# Mapping a Nanobody Interface on a Mussel Cystatin Domain

The target is a cystatin domain-containing protein from *Mytilus*.

Target sequence: MSKPQIYGGWGPEQRSDADIQALVDNNPQMISLLRAAMNDQVLQVTSLTYRSQVVAGINYVVKVRTQNNEHVLLRIFQPLPGQGQLELVKFKVTEPIPTEF

Starting nanobody, the first parent sequence: QVQLVESGGGLVQTGDSLRLSCAASGRTFSTLVMGWFRQAPGKERELVAAISPSGGGTYYADFAKGRFTISRDNAKNMLYLRMSSLKPEDTAVYYCAASEEYDTKNPYAGYDYWGQGTQVTVSS

Predicted starting complex, target first:
């Protein structure tokens, strides 16, 4: 019998905070990748919510909004100290969230 | 589940133009990364062109640059490939493909959904 993978180590969805926003802002390569894929004038994204999972490092799923009101889920991996640089692993455009949570 | 159905293939002459279409159903089309692939007899399937969910980002293989144009109509759930200046080496089965996710290391190679293909034959 296989074990469910849905809840293995992922925390609950939380409202974003300054630390999560800094995680995106201090890594401008993420904006560059979004611009390349979306061919947009994206300068900055606003983080809305996130979930995290402790692995050998930290996985994040961050929901952000672009200046054009597009919503994007970012899958980010932060390795342990000394084991590499923070990486945007993948992203997808998602449906707009309601005006409230 | 996404279902993809290609159309518009056929037999054409060297130098002709042709537009391929792909109708998508099953999931919200506007959230998908879309691509066109081709496979000639005895060769591996190769990416021709790809397009981001909004249509804002595109990719073209070197052989397609300047001759082929990928586009999408999210209101009609349609993907297109306009091919011009066709050559005999463009002869292949062309496939429509879709992915729900954009992978940053290999952004246009990981496709989960595939059409059945449409044959394009370019004669001398």

Both the structures and the effects of mutations described here are computed, the effects by comparing the interface scores a structure prediction model gives each design; nothing has been measured. Residues are numbered sequentially along each chain as shown, not by an antibody scheme.

## The CDR2 loop and the Tyr102 contact

The first mutant carries three mutations in the binder's CDR2 loop: Ser52 to Asn, Ser54 to Asp and Gly57 to Asn. In the parent sequence all three residues sit at the edge of contact. Ser52 grazes the target's Ala37 and Met38, Ser54 grazes Met38 and Glu70, and Gly57 lies near Ala36, Met38 and Asn39. Together the mutations are predicted to diminish binding, so the parent sequence stands. The new side chains have no reliably predicted position. One plausible reason is that larger, more polar groups suit this alanine-rich surface poorly, but the mutant does not show which mutation matters.

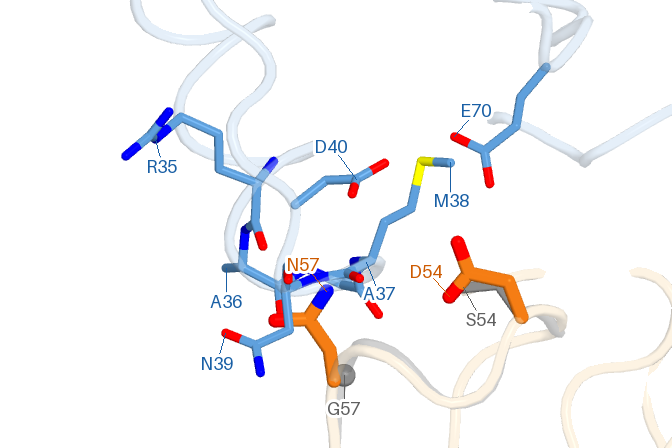
Close-up of Ser54 to Asp and Gly57 to Asn, laid onto the earlier design's pose, with the old side chains in gray, the new ones in orange and target residues in blue, including Ala36, Ala37, Met38 and Glu70. Throughout, dashed lines are the polar contacts of just the one model drawn; the text goes by what most predictions agree on, which may be fewer bonds.

The next mutation, Tyr102 to Arg, falls in the CDR3 loop. Tyr102 packs against the target's Ala37 and Phe91, and its backbone hydrogen-bonds with the backbone of Phe91. The mutation is predicted to diminish binding greatly, and the parent sequence is kept. The contacts of Arg102 are not predicted with confidence, but a charged side chain is probably a poor substitute for an aromatic ring beside alanine and phenylalanine.

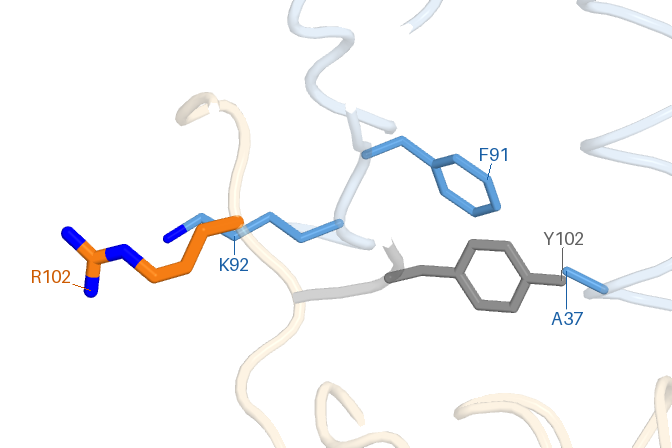
Close-up of Tyr102 to Arg, laid onto the earlier design's pose, with target residues Ala37, Phe91 and Lys92.

Back in CDR2, Pro53 is replaced by Val. Pro53 packs against the target's Val93. The mutant is predicted to diminish binding, though this call is only probable, and the parent sequence does not change. Both side chains are nonpolar, and with no dependable placement for Val53 the contacts leave the result unexplained.

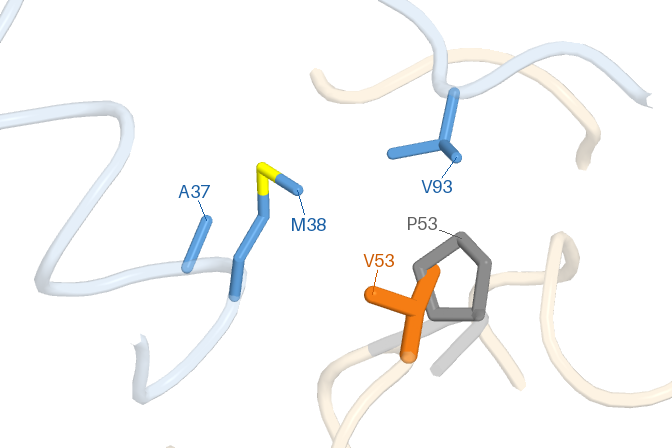
Close-up of Pro53 to Val, with target residues Ala37, Met38 and Val93.

Tyr102 to Gly removes the side chain that rests on the target's Ala37 and Phe91. Binding is again predicted to diminish greatly, and the mutation is not carried forward. The pose around Gly102 is uncertain, but glycine has no side chain with which to replace the lost packing, which probably accounts for much of the effect.

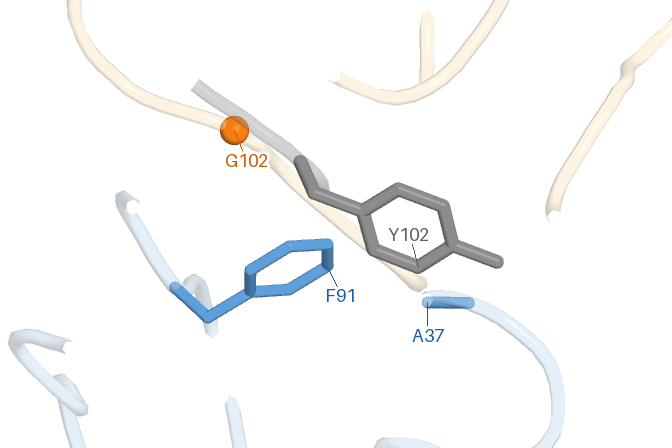
Close-up of Tyr102 to Gly, with target residues Ala37 and Phe91.

## Along the CDR3 loop

Gly110 to Asn lies farther along CDR3, where the glycine makes no steady contact with the target. This mutation is predicted to boost binding, and the mutant becomes the new parent sequence. Asn110 makes no steady contact either, so the interface does not explain the gain.

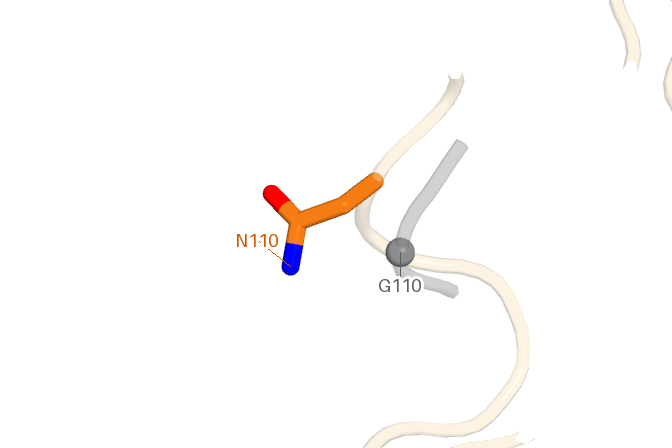
Close-up of Gly110 to Asn, with no target residue close enough to be drawn.

Three mutations are then combined: Gly56 to Leu in CDR2, with Thr104 to Glu and Lys105 to Asn in CDR3. Gly56 only brushes the target's Ala36. Thr104 packs on Leu33, Leu88 and Val89; its side chain hydrogen-bonds to the backbone of Leu88 and Val89, and its own backbone pairs with that of Val89. Lys105 forms a salt bridge with Glu87. The mutant is predicted to diminish binding greatly, and the parent sequence remains. None of the replacements has a trustworthy pose. Exchanging the lysine for a neutral residue while adding a negative charge next to it probably hurts near Glu87, although the share of each mutation is unknown.

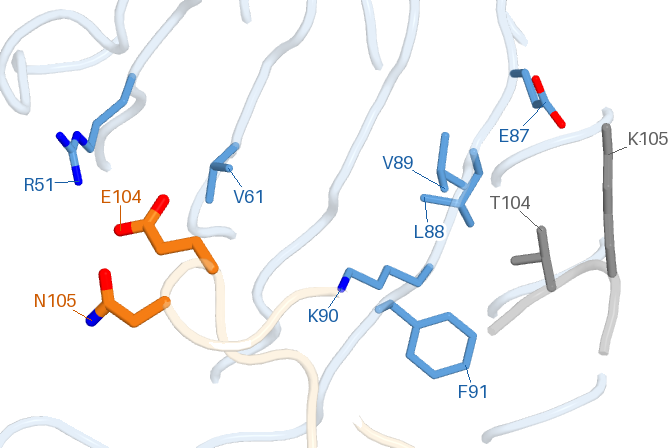
Close-up of Thr104 to Glu and Lys105 to Asn, laid onto the earlier design's pose, with target residues including Glu87, Leu88 and Val89.

Asp103 to Pro changes a residue that only skims the target's Val89 and Lys90, between the well-anchored Tyr102 and Thr104. Despite those light contacts, the mutation is predicted to diminish binding greatly, and it is dropped. The new contacts are unclear. Proline restricts the backbone, which may disturb the neighbors on either side.

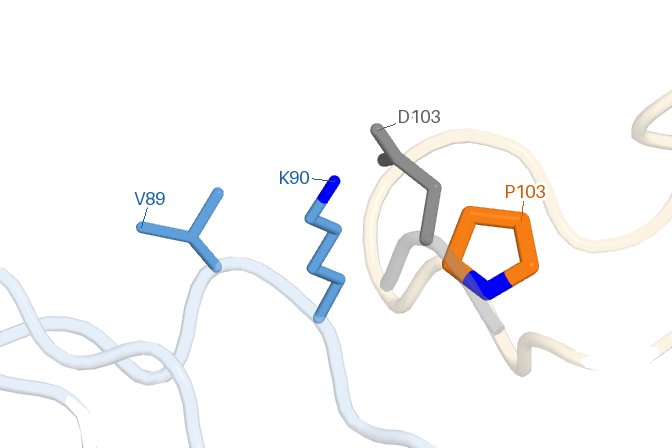
Close-up of Asp103 to Pro, with target residues Val89 and Lys90.

Another mutant joins Tyr102 to Ile, Thr104 to Phe and Lys105 to Asp. It alters the packing on Ala37 and Phe91, the contacts with Leu33, Leu88 and Val89, and the salt bridge with Glu87 all at once. Binding is predicted to diminish greatly, and the parent sequence is retained. No new contact is predicted reliably. Aspartate would place like charges near each other at Glu87, a likely penalty, but the mutant cannot separate this from the other two changes.

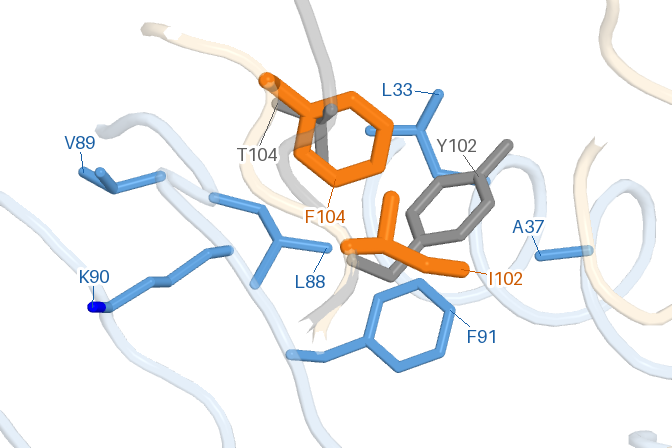
Close-up of Tyr102 to Ile and Thr104 to Phe, with target residues including Leu33, Ala37, Val89 and Phe91.

## Glu87, the helix end and the CDR1 edge

Lys105 to Tyr tests the salt bridge with the target's Glu87 by itself. The mutation is predicted to diminish binding, and Lys105 stays. Tyr105 still reaches Glu87 through a hydrogen bond, but it is neutral; the lost charge pairing is the likely cost.

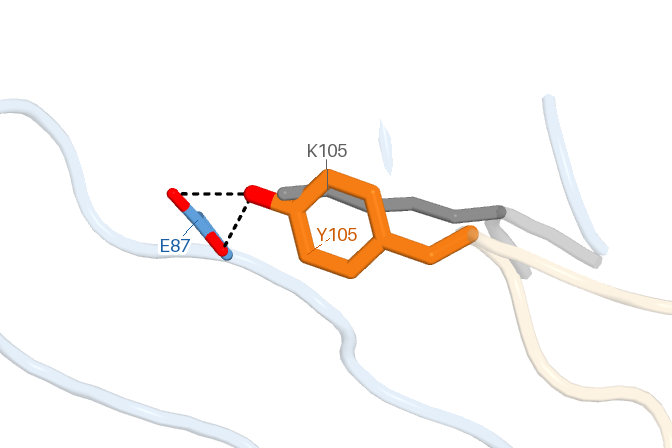
Close-up of Lys105 to Tyr, with target residue Glu87.

Gly56 to Tyr places a large aromatic side chain in CDR2 where glycine merely grazes the target's Ala36. This mutant, too, is predicted to diminish binding, leaving the parent sequence as it was. Tyr56 does gain packing on Asn39, so the listed contacts do not explain the loss.

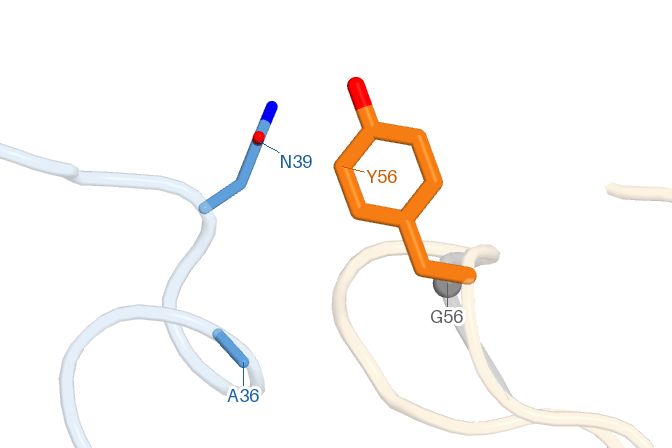
Close-up of Gly56 to Tyr, with the old binder laid onto the new pose and target residues Ala36 and Asn39.

A further mutant combines Thr31 to Ile in CDR1 with Tyr102 to Gln and Asp103 to Met in CDR3. Thr31 packs on the target's Val93, Tyr102 on Ala37 and Phe91, and Asp103 lightly meets Val89 and Lys90. Binding is predicted to diminish greatly, and none of the mutations is kept. The new side chains are not placed with confidence. Losing the aromatic ring at 102 is a likely contributor, while the effects of Ile31 and Met103 remain unresolved.

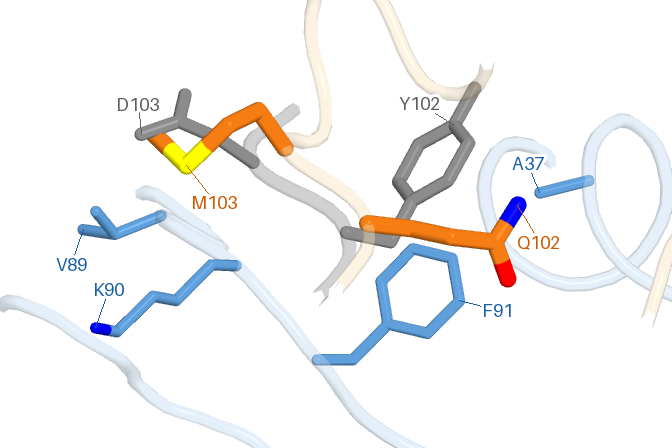
Close-up of Tyr102 to Gln and Asp103 to Met, with target residues Ala37, Val89, Lys90 and Phe91.

Tyr102 to Leu keeps a sizeable nonpolar side chain at the site facing Ala37 and Phe91, but not the ring. It is predicted to diminish binding greatly, and the parent sequence holds. The pose of Leu102 is uncertain; still, the result suggests that greasiness alone does not replace the aromatic tyrosine.

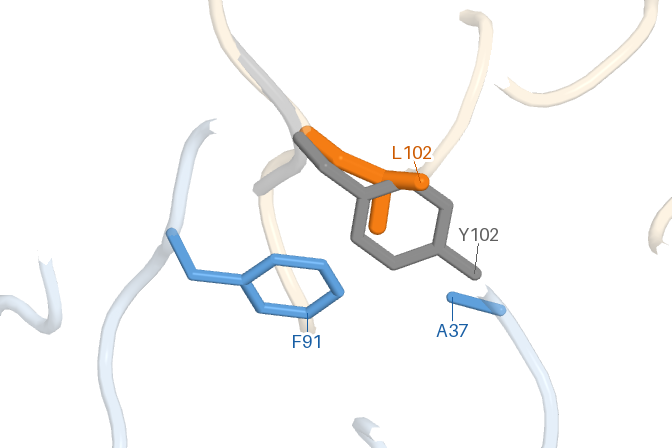
Close-up of Tyr102 to Leu, with target residues Ala37 and Phe91.

## The helix and strand contacts together

The next mutant pairs Gly57 to Ile in CDR2 with Thr104 to Val and Lys105 to Arg in CDR3. Gly57 has no steady contact in the current parent sequence, Thr104 holds Leu33, Leu88 and Val89, and Lys105 bridges to Glu87. The combination is predicted to boost binding greatly and becomes the new parent sequence. Ile57 packs on the target's Ala36 and Ala37, and Ser52 gains packing on Ala37. Val104 keeps its packing and backbone pairing but gives up the side-chain hydrogen bonds. Arg105 preserves the salt bridge and adds packing on Val89. Added nonpolar contact with the positive charge retained probably helps, though the gain cannot be assigned to one mutation.

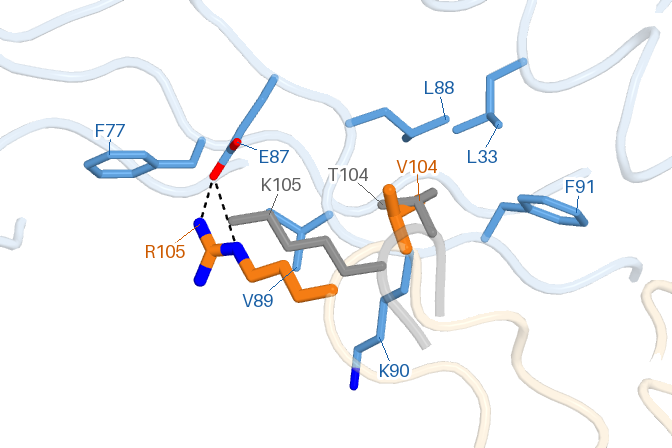
Close-up of Thr104 to Val and Lys105 to Arg, with target residues including Leu33, Glu87, Leu88 and Val89.

Asp103 to Pro is now tried again, in this changed background. Asp103 still skims Val89 and Lys90. The mutation is predicted to diminish binding, less drastically than before, and the parent sequence stays. Pro103 makes the same light contacts; Tyr102 gains packing on Leu33, while Arg105 loses its packing on Val89. Proline's rigidity may again be unfavorable for the loop.

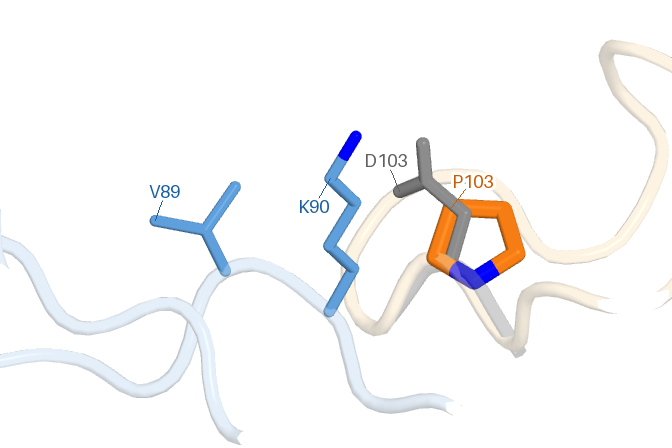
Close-up of Asp103 to Pro, with target residues Val89 and Lys90.

Pro53 to Met returns to CDR2. In this background Pro53 only grazes the target's Ala37 and Met38. The mutation is predicted to boost binding, and the mutant becomes the parent sequence. Met53 packs on Phe91, and its backbone hydrogen-bonds with that of Ala37. Tyr102 also gains packing on Leu33, whereas Glu100 loses its packing on Lys92. A long, nonpolar side chain that reaches Phe91 is a plausible source of the gain.

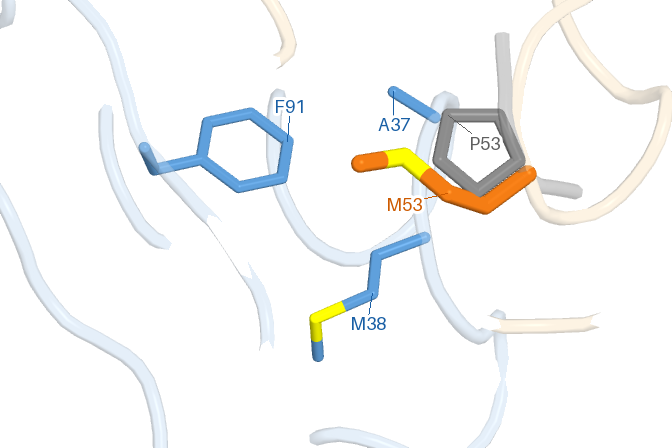
Close-up of Pro53 to Met, with target residues Ala37, Met38 and Phe91.

The last mutant combines Ser54 to Arg and Gly56 to Tyr in CDR2 with Glu101 to Asp in CDR3. Ser54 now packs on the target's Met38, its side chain hydrogen-bonds to the backbone of Ala36 and Ala37, and its backbone pairs with that of Ala37. Gly56 touches Ala36 lightly. Glu101 packs on Lys90 and Lys92 and forms a salt bridge with Lys90. The mutant is predicted to diminish binding greatly and is set aside. The new contacts are unsettled. Replacing small Ser54 with bulky, charged arginine probably costs its close contacts, but the three effects cannot be separated.

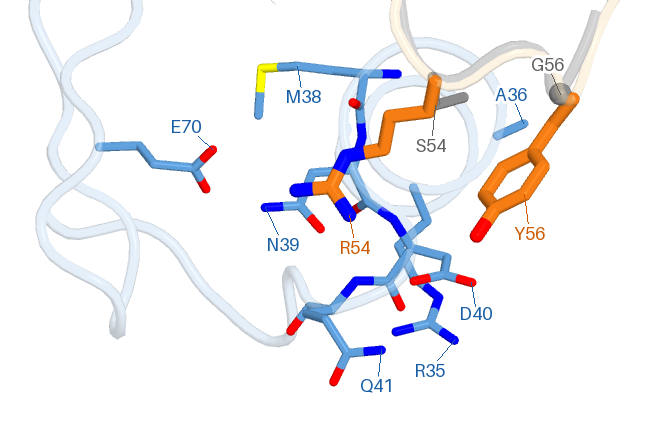
Close-up of Ser54 to Arg and Gly56 to Tyr, laid onto the earlier design's pose, with target residues including Ala36, Met38 and Asn39.

The best design overall is therefore the Met53 mutant, which also carries Ile57, Val104, Arg105 and Asn110. It is predicted to bind far better than the starting nanobody.

Final sequence: QVQLVESGGGLVQTGDSLRLSCAASGRTFSTLVMGWFRQAPGKERELVAAISMSGGITYYADFAKGRFTISRDNAKNMLYLRMSSLKPEDTAVYYCAASEEYDVRNPYANYDYWGQGTQVTVSS

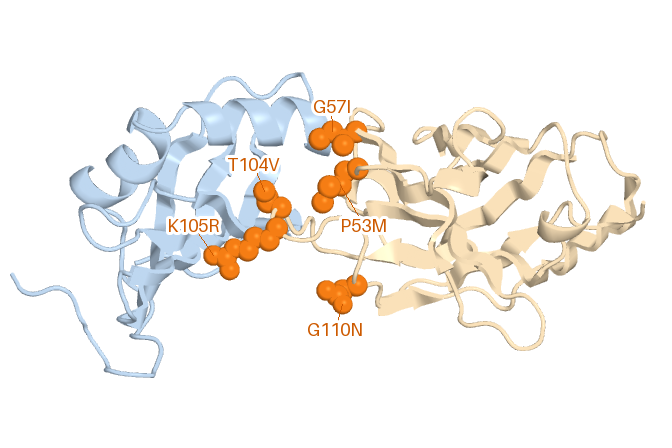
The whole final complex, with the target in pale blue, the binder in pale orange and the side chains that differ from the start as orange spheres.

## What this target wants from a binder

The predictions favor a binder that matches two kinds of surface: a nonpolar one around the target's Leu33, Ala36, Ala37, Val89 and Phe91, and charged sites at Glu87, Lys90 and Lys92.

Position 102 calls for tyrosine. Arginine, glycine and leucine each fare far worse alone, and isoleucine and glutamine appear only in combinations that also fail in the predictions. Position 104 seems to suit a compact side chain: threonine and valine both pack well there, while glutamate and phenylalanine occur only in poor combinations. Position 105 favors a positive charge facing Glu87; tyrosine is predicted to be weaker, and arginine belongs to a strongly improved combination.

In CDR2, methionine at 53 is favored in the later background, and isoleucine at 57 may help by covering the alanines. Ser54 is best left small, although its replacements were never tested alone. Tyrosine at 56 is unfavorable by itself, so glycine is the safer choice. In CDR3, proline at 103 is best avoided, having lowered predicted binding in two backgrounds. Glu100 and Glu101 complement Lys92 and Lys90 in the final model, but only Glu101 was varied, and only alongside other mutations. Asn110 is favored for reasons the contacts do not reveal.